The target is a tautomerase from Burkholderiaceae.

Target sequence: MPDDPHKRFAIWVVIEEAQAGLWTCGGVDMSSQVLPWLATVHVPAGVLDAPARALYVRLMHDAFQQAQPADDQRRLATSVKLHDVPDGTWGGNGDVWQLPRFAKVAGYGHLQHLADAA

Starting minibinder sequence: MSGRSDYSRRARRILRLRDRLADDPSPDELEEFRRAVSDFFGLIPQRISVVAASREEAESLARVFRRLFPDADIRIRIVPRERR

The two are predicted to dock like this:
């Protein structure tokens, strides 16, 4: 079961600074009034269902809120897009991973029947 | 395997813990929340790409993510600009 110690390959995060001009719309400077965050998240298809996606979006928004300084008066504006990656289309370390392998490595209780069926 | 019911239970636990956290939560409260998130989201294979308004915001988010996902590989990429 725990063949991958630490499971540190499961979550990768890249945070980038916005390109110049990204936050303007029609010449209006939004940067003094709004603190924007744009997140795109990829997960294997079959891992999340609708309630889990709703929770994910809420928790991501809360993380953005925690990242806002206490004295920052800008209005928080967040966009979180969740993408399911079709099974069999995600490569890691030279191998294509499928849902049973993801379930086995991650230890998902709701998907353990797939991990056992390998 | 009634994964839907177990799934909903874990989700509701996370929401209850989040609602109880104060602005300055105790170490025990933070660890309980971190553990609940890890039990539900922290082991999900995922790639997260975030565009932050500035370098300062990116650094601040990275600190939050390190607390939430202590085992994650977190990288801040500063997009190079042409020198002027």

Every structure and effect described here comes from a computer prediction rather than a measurement.

Design 1 makes the mutations p.Arg47Pro, p.Ala53Arg and p.Ile76Leu in the starting binder, our first reference. Arg47, in strand 1, contacts target Ala10, Trp12 and Trp90 and pairs its backbone with target His42. Loop residue Ala53 meets target Pro36, and Ile76, in strand 2, grazes target Ile15. What happens?

Result: The set is predicted to be very harmful, leaving no reliable pose. Proline lacks the backbone NH used in strand pairing, making it a plausible cause.

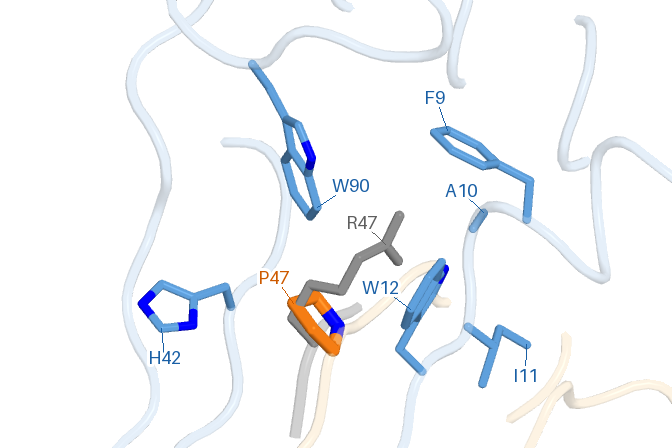
Close-up of p.Arg47Pro near target Trp12, His42 and Trp90, with the old side chain gray, the new one orange and target residues blue. These views use one predicted model apiece and draw its polar contacts as dashes; the discussion ignores those that don't recur across predictions.

Design 2 tries p.Ile44Arg, p.Ser60Pro and p.Ile74Met. Loop residue Ile44 rests against target Val43 and Leu48, Ser60 in helix 3 hydrogen-bonds to target Ala67, and Ile74 in strand 2 touches target Val13. How does it fare?

Result: Together these are predicted to be severely harmful, and the binder cannot be placed with confidence. Proline may disrupt the helix, or arginine may suit its nonpolar neighbors poorly.

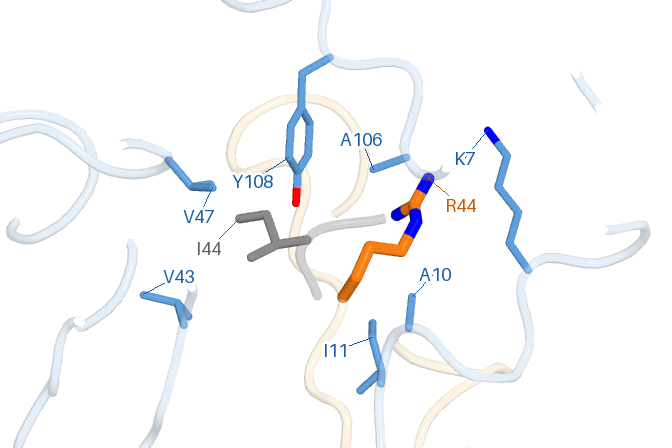
p.Ile44Arg, overlaid on the reference pose, near target Val43, Val47 and Tyr108.

What follows from p.Phe41Trp, p.Ile44Thr and p.Ser49Gly in design 3? Phe41, in helix 2, lies against target Tyr56 and Leu59, Ile44 meets target Val43 and Leu48, and Ser49, in strand 1, pairs with target Thr40.

Result: The prediction is again very harmful, with no dependable complex. Tryptophan could crowd the helix contact, threonine offers less nonpolar surface, and glycine could loosen the strand.

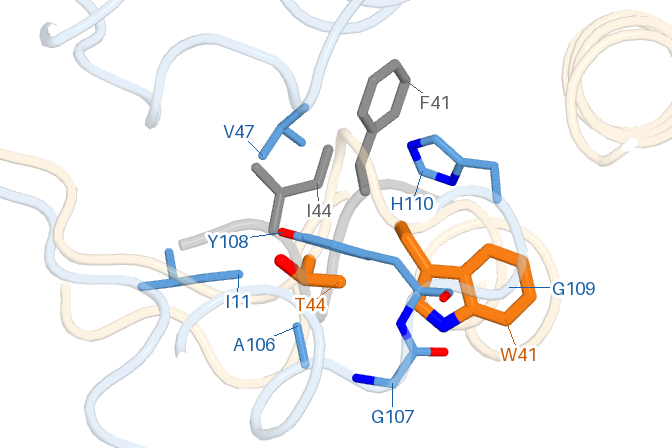
p.Phe41Trp and p.Ile44Thr, overlaid on the reference pose, near target Ile11, Val47 and Tyr108.

Design 4 combines p.Ile48Asp, p.Ala53Ile and p.Phe65Val. Ile48, in strand 1, nestles among target Val13, Val41 and Met60. Ala53 touches target Pro36, and Phe65, in helix 3, contacts target Val13, Ile15 and Met60. What is the effect?

Result: No credible pose emerges, and the combination is predicted to be highly harmful. A charge at 48 and a smaller residue at 65 would both undermine the same hydrophobic patch.

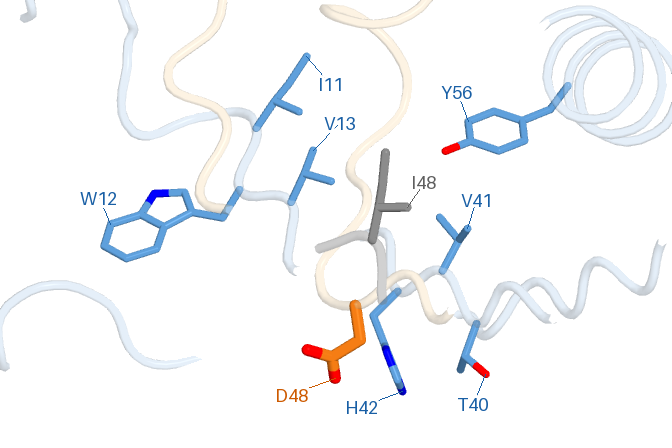
p.Ile48Asp, overlaid on the reference pose, near target Val13, Val41 and Tyr56.

Design 5 introduces p.Val51Trp and p.Val64His. Val51, in strand 1, touches target Ala18 and Trp23, while Val64, in helix 3, meets target Ala63, Gln66 and Ala67. How does it compare?

Result: The pair is predicted to be harmless, with no real gain, so the reference stays. Trp51 additionally packs against target Pro36 and Leu38, suggesting spare room, while His64 keeps only target Gln66.

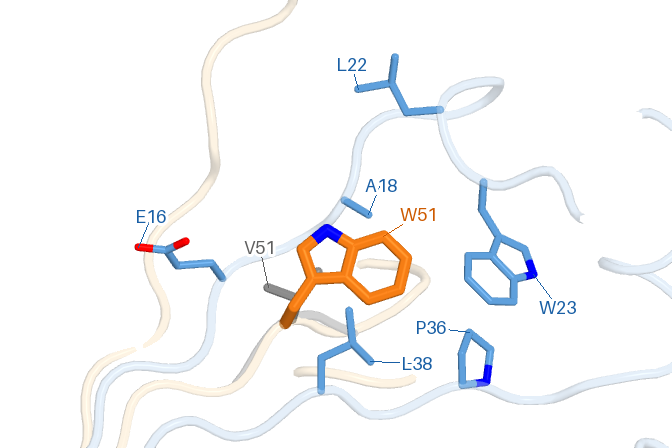
p.Val51Trp beside target Ala18, Trp23, Pro36 and Leu38.

What do p.Ile14Met and p.Ala52Tyr do in design 6? Ile14, in helix 1, contacts target Leu55 and Leu59. Ala52, ending strand 1, touches target Trp37 and pairs with target Glu16 and Ala18.

Result: They are predicted to be harmless and are not carried forward. Tyr52 keeps the pairing and adds packing against target Ile15, Glu16 and Glu17, but Met14 has no lasting contact. Gain and loss may cancel.

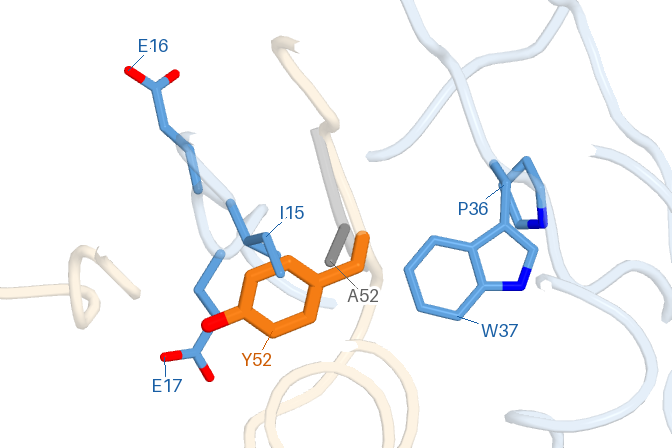
p.Ala52Tyr beside target Ile15, Glu16, Glu17 and Trp37.

Design 7 carries p.Tyr7His and p.Phe65Leu. Tyr7, in helix 1, lies against target Ala52 and His110, and Phe65 covers target Val13, Ile15 and Met60. What is the outcome?

Result: These mutations are predicted to be very harmful, and the pose becomes unreliable. Both shrink an aromatic side chain, so lost packing is a possible explanation.

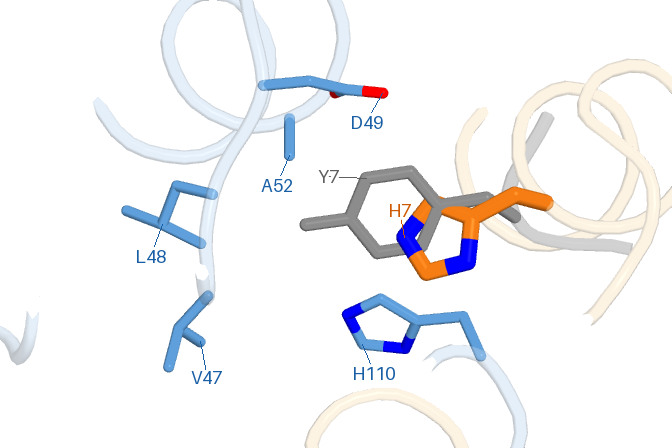
p.Tyr7His, overlaid on the reference pose, near target Asp49, Ala52 and His110.

Design 8 tests p.Ile44Gly and p.Arg47Leu. Ile44 contacts target Val43 and Leu48, and the Arg47 side chain reaches target Ala10, Trp12 and Trp90. How does the binder respond?

Result: The pair is predicted to be helpful, and design 8 becomes the reference. Gly44 only skims the target, while Leu47 retains target Trp12 and the pairing with target His42. Binder Pro45 now meets target Trp90. The loop may settle differently, but the contacts do not clearly explain the gain.

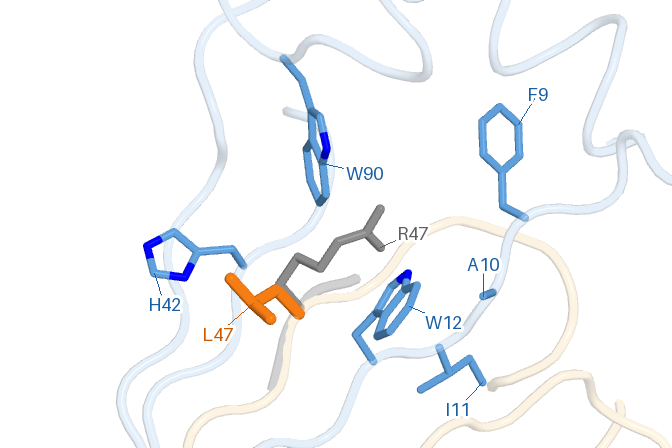
p.Arg47Leu beside target Trp12, His42 and Trp90.

Design 9 adds p.Ser8Ala, p.Val50Lys and p.Ala52Val. Ser8, in helix 1, touches target Pro51. Val50, in strand 1, sits among target Ile15, Trp37 and Phe64, and Ala52 also meets target Trp37. What should we expect?

Result: Predicted to be severely harmful, the trio yields no trustworthy pose. Lysine in a hydrophobic pocket is the leading suspect, especially since position 52 has already accepted tyrosine.

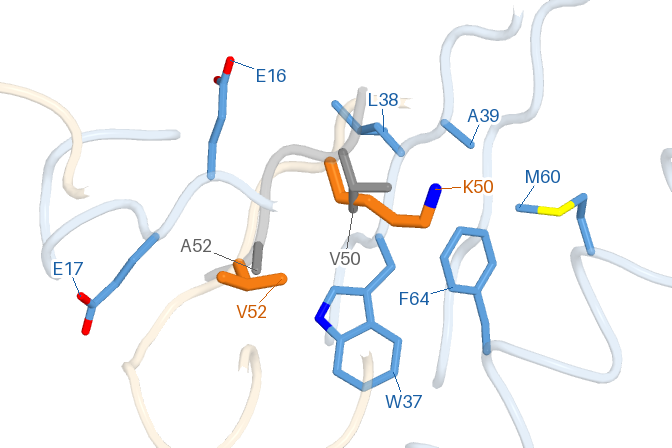
p.Val50Lys and p.Ala52Val near target Trp37, Ala39 and Phe64.

How does design 10 fare with p.Phe40Arg and p.Val51Tyr? Phe40, in helix 2, leans on target Ala52, Leu55 and Tyr56, and Val51 touches target Ala18 and Trp23.

Result: It is predicted to be very harmful, with no convincing placement. Position 51 tolerated tryptophan, so the likelier cause is arginine facing a largely nonpolar stretch of target helix.

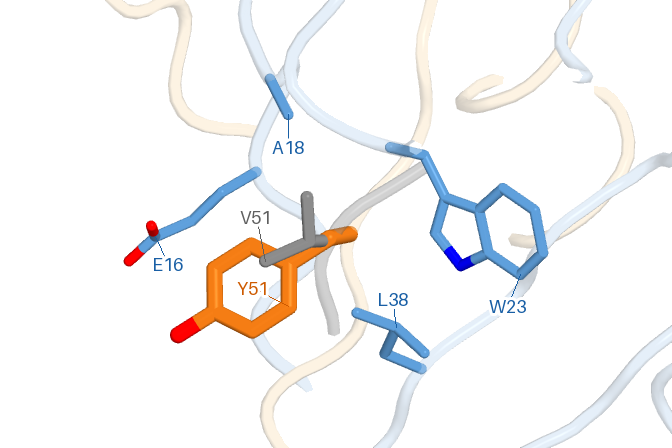
p.Val51Tyr near target Ala18, Trp23 and Leu38.

Design 11 brings p.Tyr7Gln and p.Ala53Ile. In this reference, Tyr7 contacts target Val47, Leu48, Asp49, Ala52 and His110, while Ala53 meets target Pro36. What changes?

Result: The mutations are predicted to be harmless, and the reference stands. Gln7 keeps just target Asp49 and His110, and Ile53 adds target Ser31. This tolerance shifts suspicion toward the other mutations in designs 4 and 7, both of which altered binder Phe65.

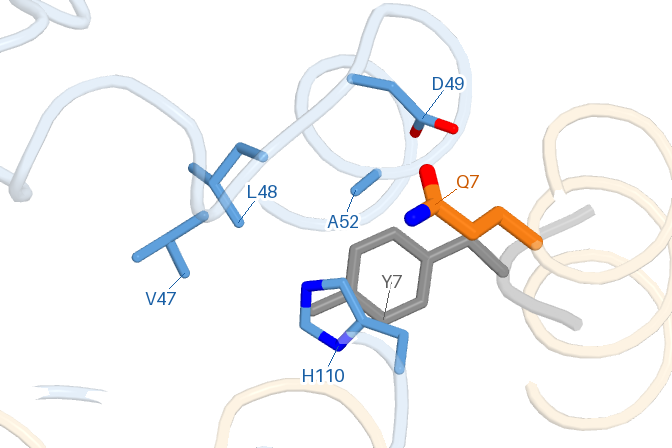
p.Tyr7Gln beside target Asp49, Ala52 and His110.

Design 12 alters helix 3 with p.Ala62Leu, p.Phe65Trp and p.Leu68Gln. Ala62 grazes target Ile15, Phe65 contacts target Val13 and Met60, and Leu68 brushes target Ala63 and Gln66. What is the effect?

Result: The set is predicted to be harmful. Trp65 adds target Ala63, but Leu62 and Gln68 make no stable contact, and binder Leu61 loses target Ile15. Extra bulk may disturb how the helix sits.

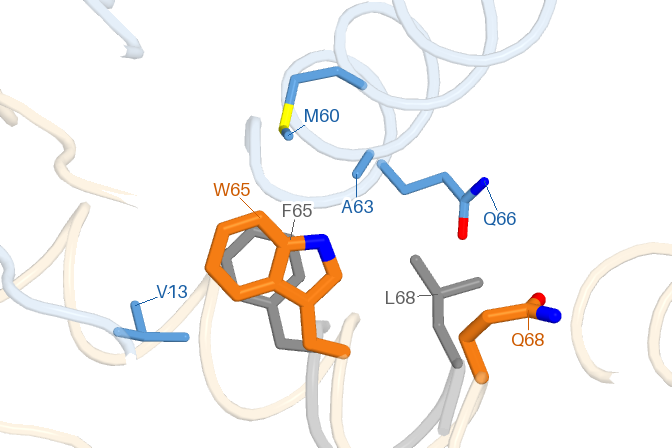
p.Phe65Trp and p.Leu68Gln near target Val13, Met60, Ala63 and Gln66.

What comes of p.Gly44Ile, p.Leu47Arg and p.Ile74Leu in design 13? The first two restore starting residues, replacing Gly44, which skims the target, and Leu47, which touches target Trp12. Ile74 contacts target Ile11 and Val13.

Result: This is predicted to be helpful, making design 13 the reference. Ile44 meets target Val43, Leu48 and Tyr56, Arg47 regains target Trp90, and Leu74 keeps only target Ile11. Leu74 is now the sole difference from the start, so it accounts for the gain over that design, although its contacts do not show why.

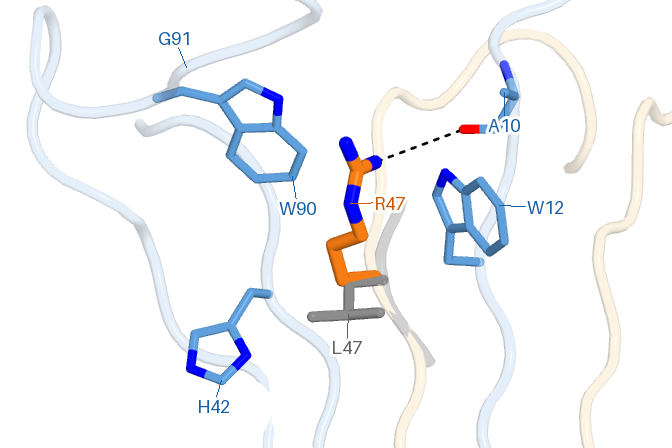
p.Leu47Arg beside target Trp12, His42 and Trp90.

Design 14 makes p.Val50Gly and p.Leu68Ile. Val50 fills the space among target Ile15, Trp37 and Phe64, and Leu68 rests on target Ala63 and Gln66. How does it compare?

Result: The pair is predicted to be highly harmful. Gly50 still pairs with target Val14 and Glu16 but loses all side-chain packing, and Ile68 makes only glancing contact. The emptied pocket probably matters most.

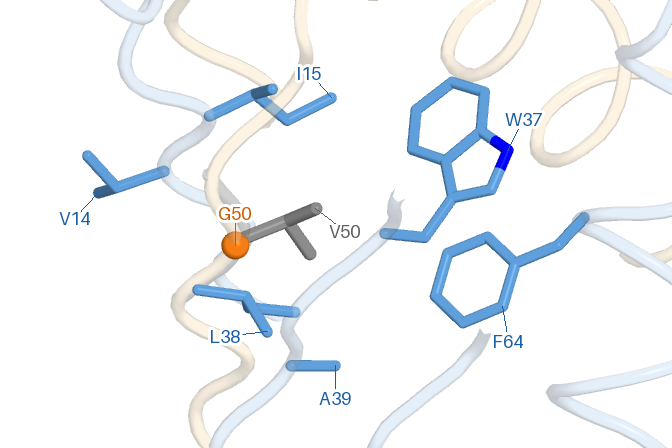
p.Val50Gly beside target Ile15, Trp37 and Phe64.

Design 15 tries p.Ser5Glu and p.Leu68Phe. Ser5, in helix 1, has no regular target contact, while Leu68 touches target Ala63 and Gln66. What happens?

Result: The predicted effect is harmful. Glu5 remains out of contact, and Phe68 keeps the same partners. Elsewhere, binder Ser8 loses a hydrogen bond to target Asp49, but the contacts offer no clear cause.

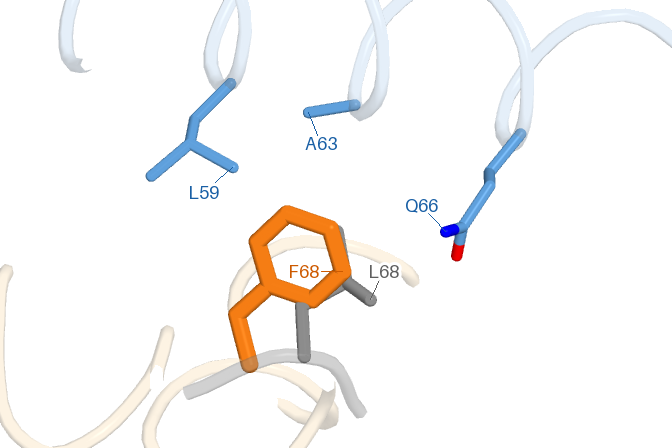
p.Leu68Phe beside target Leu59, Ala63 and Gln66.

Design 16 combines p.Asp39Glu, p.Gln46Ile and p.Glu57Gln. Asp39, in helix 2, forms a salt bridge with target Arg8, and Glu57, in helix 3, forms one with target Arg74. Gln46, in strand 1, hydrogen-bonds to target Tyr56. What is the outcome?

Result: These are predicted to be very harmful. Both salt bridges and the hydrogen bond disappear, although Ile46 gains backbone pairing with target Trp12. The polar losses probably add up, but their shares cannot be separated.

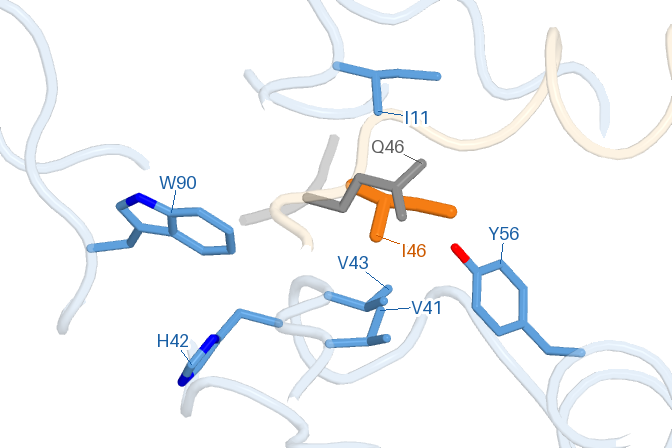
p.Gln46Ile beside target Ile11, Val43 and Tyr56.

How do p.Asp6Tyr, p.Glu57Tyr and p.Phe65Ile affect design 17? Asp6, in helix 1, grazes target Tyr108. Glu57 bridges to target Arg74 and touches target Leu35 and Trp37, while Phe65 covers target Val13, Met60 and Ala63.

Result: They are predicted to be harmful. Tyr6 reaches target His110, and Tyr57 hydrogen-bonds to target Asp72 and Arg74, but Ile65 retains only target Val13. The new contacts apparently cannot offset the lost salt bridge and thinner packing.

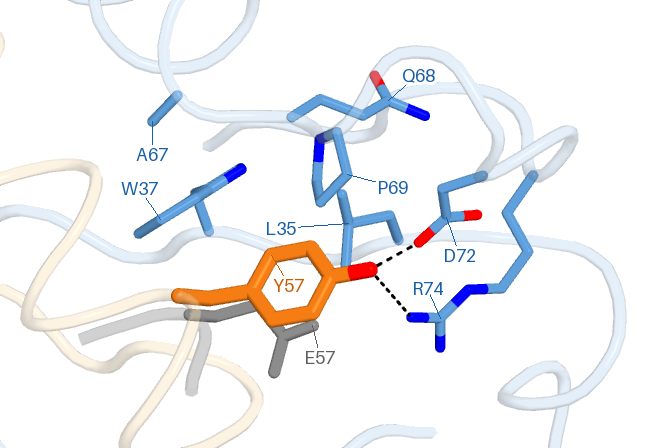
p.Glu57Tyr beside target Trp37, Pro69, Asp72 and Arg74.

Design 18 carries p.Glu57Asp and p.Asp73Gln. Glu57 contacts target Leu35, Trp37 and Arg74, while loop residue Asp73 touches target Ala10 and pairs with target Ile11. How does it fare?

Result: The pair is predicted to be helpful and joins the reference. Asp57 gives up target Leu35 but keeps the salt bridge. Gln73 hydrogen-bonds to the backbone of target Phe9, as binder Gly42 now also does. Better anchoring there may explain the gain, though neither mutation is tested alone.

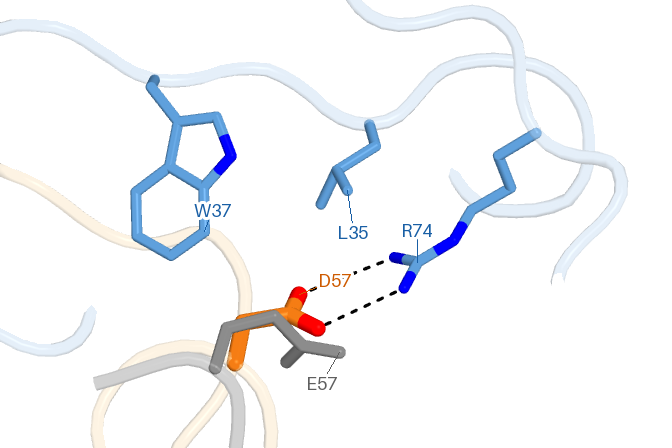
p.Glu57Asp beside target Leu35, Trp37 and Arg74.

Design 18 is the best overall, with a confidently modelled interface and a large predicted improvement over the start from p.Glu57Asp, p.Asp73Gln and p.Ile74Leu.

Final sequence: MSGRSDYSRRARRILRLRDRLADDPSPDELEEFRRAVSDFFGLIPQRISVVAASREDAESLARVFRRLFPDAQLRIRIVPRERR

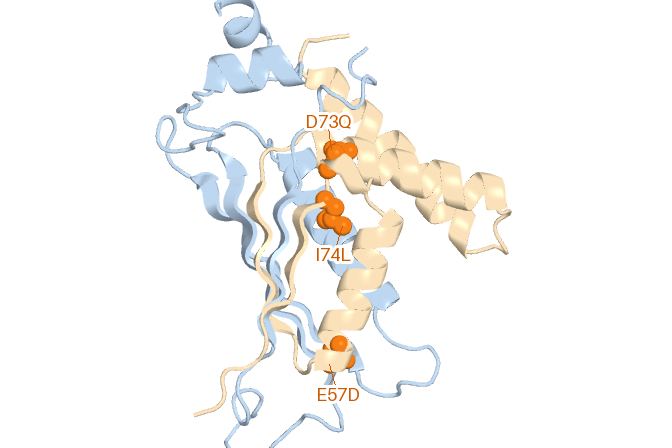
The final complex, with the target pale blue, the binder pale orange and side chains that differ from the start as orange spheres.

For this target, the predictions favor backbone pairing, with binder residues 47 to 52 running between two target strands and residues 73 to 79 pairing along target Ile11 to Glu17. Hydrophobic side chains fill in around them: binder Val50 against target Ile15, Trp37 and Phe64, binder Ile48 and Phe65 against target Val13 and Met60, and binder Phe40 and Phe41 against the target helix bearing Tyr56 and Leu59.

The favored polar contacts are an acid at binder position 57 facing target Arg74, binder Asp39 facing target Arg8, and binder Gln46 and Gln73 bonding to target Tyr56 and Phe9. Leucine is preferred over isoleucine at binder position 74, while positions 51 to 53 can take larger residues without evident gain.

The predictions argue against proline in the binder's pairing strand or third helix, charges at its positions 40, 48 and 50, glycine at 50, and replacing its Phe65 or Leu68. Each of these warnings rests on designs with several mutations, so the blame is inferred.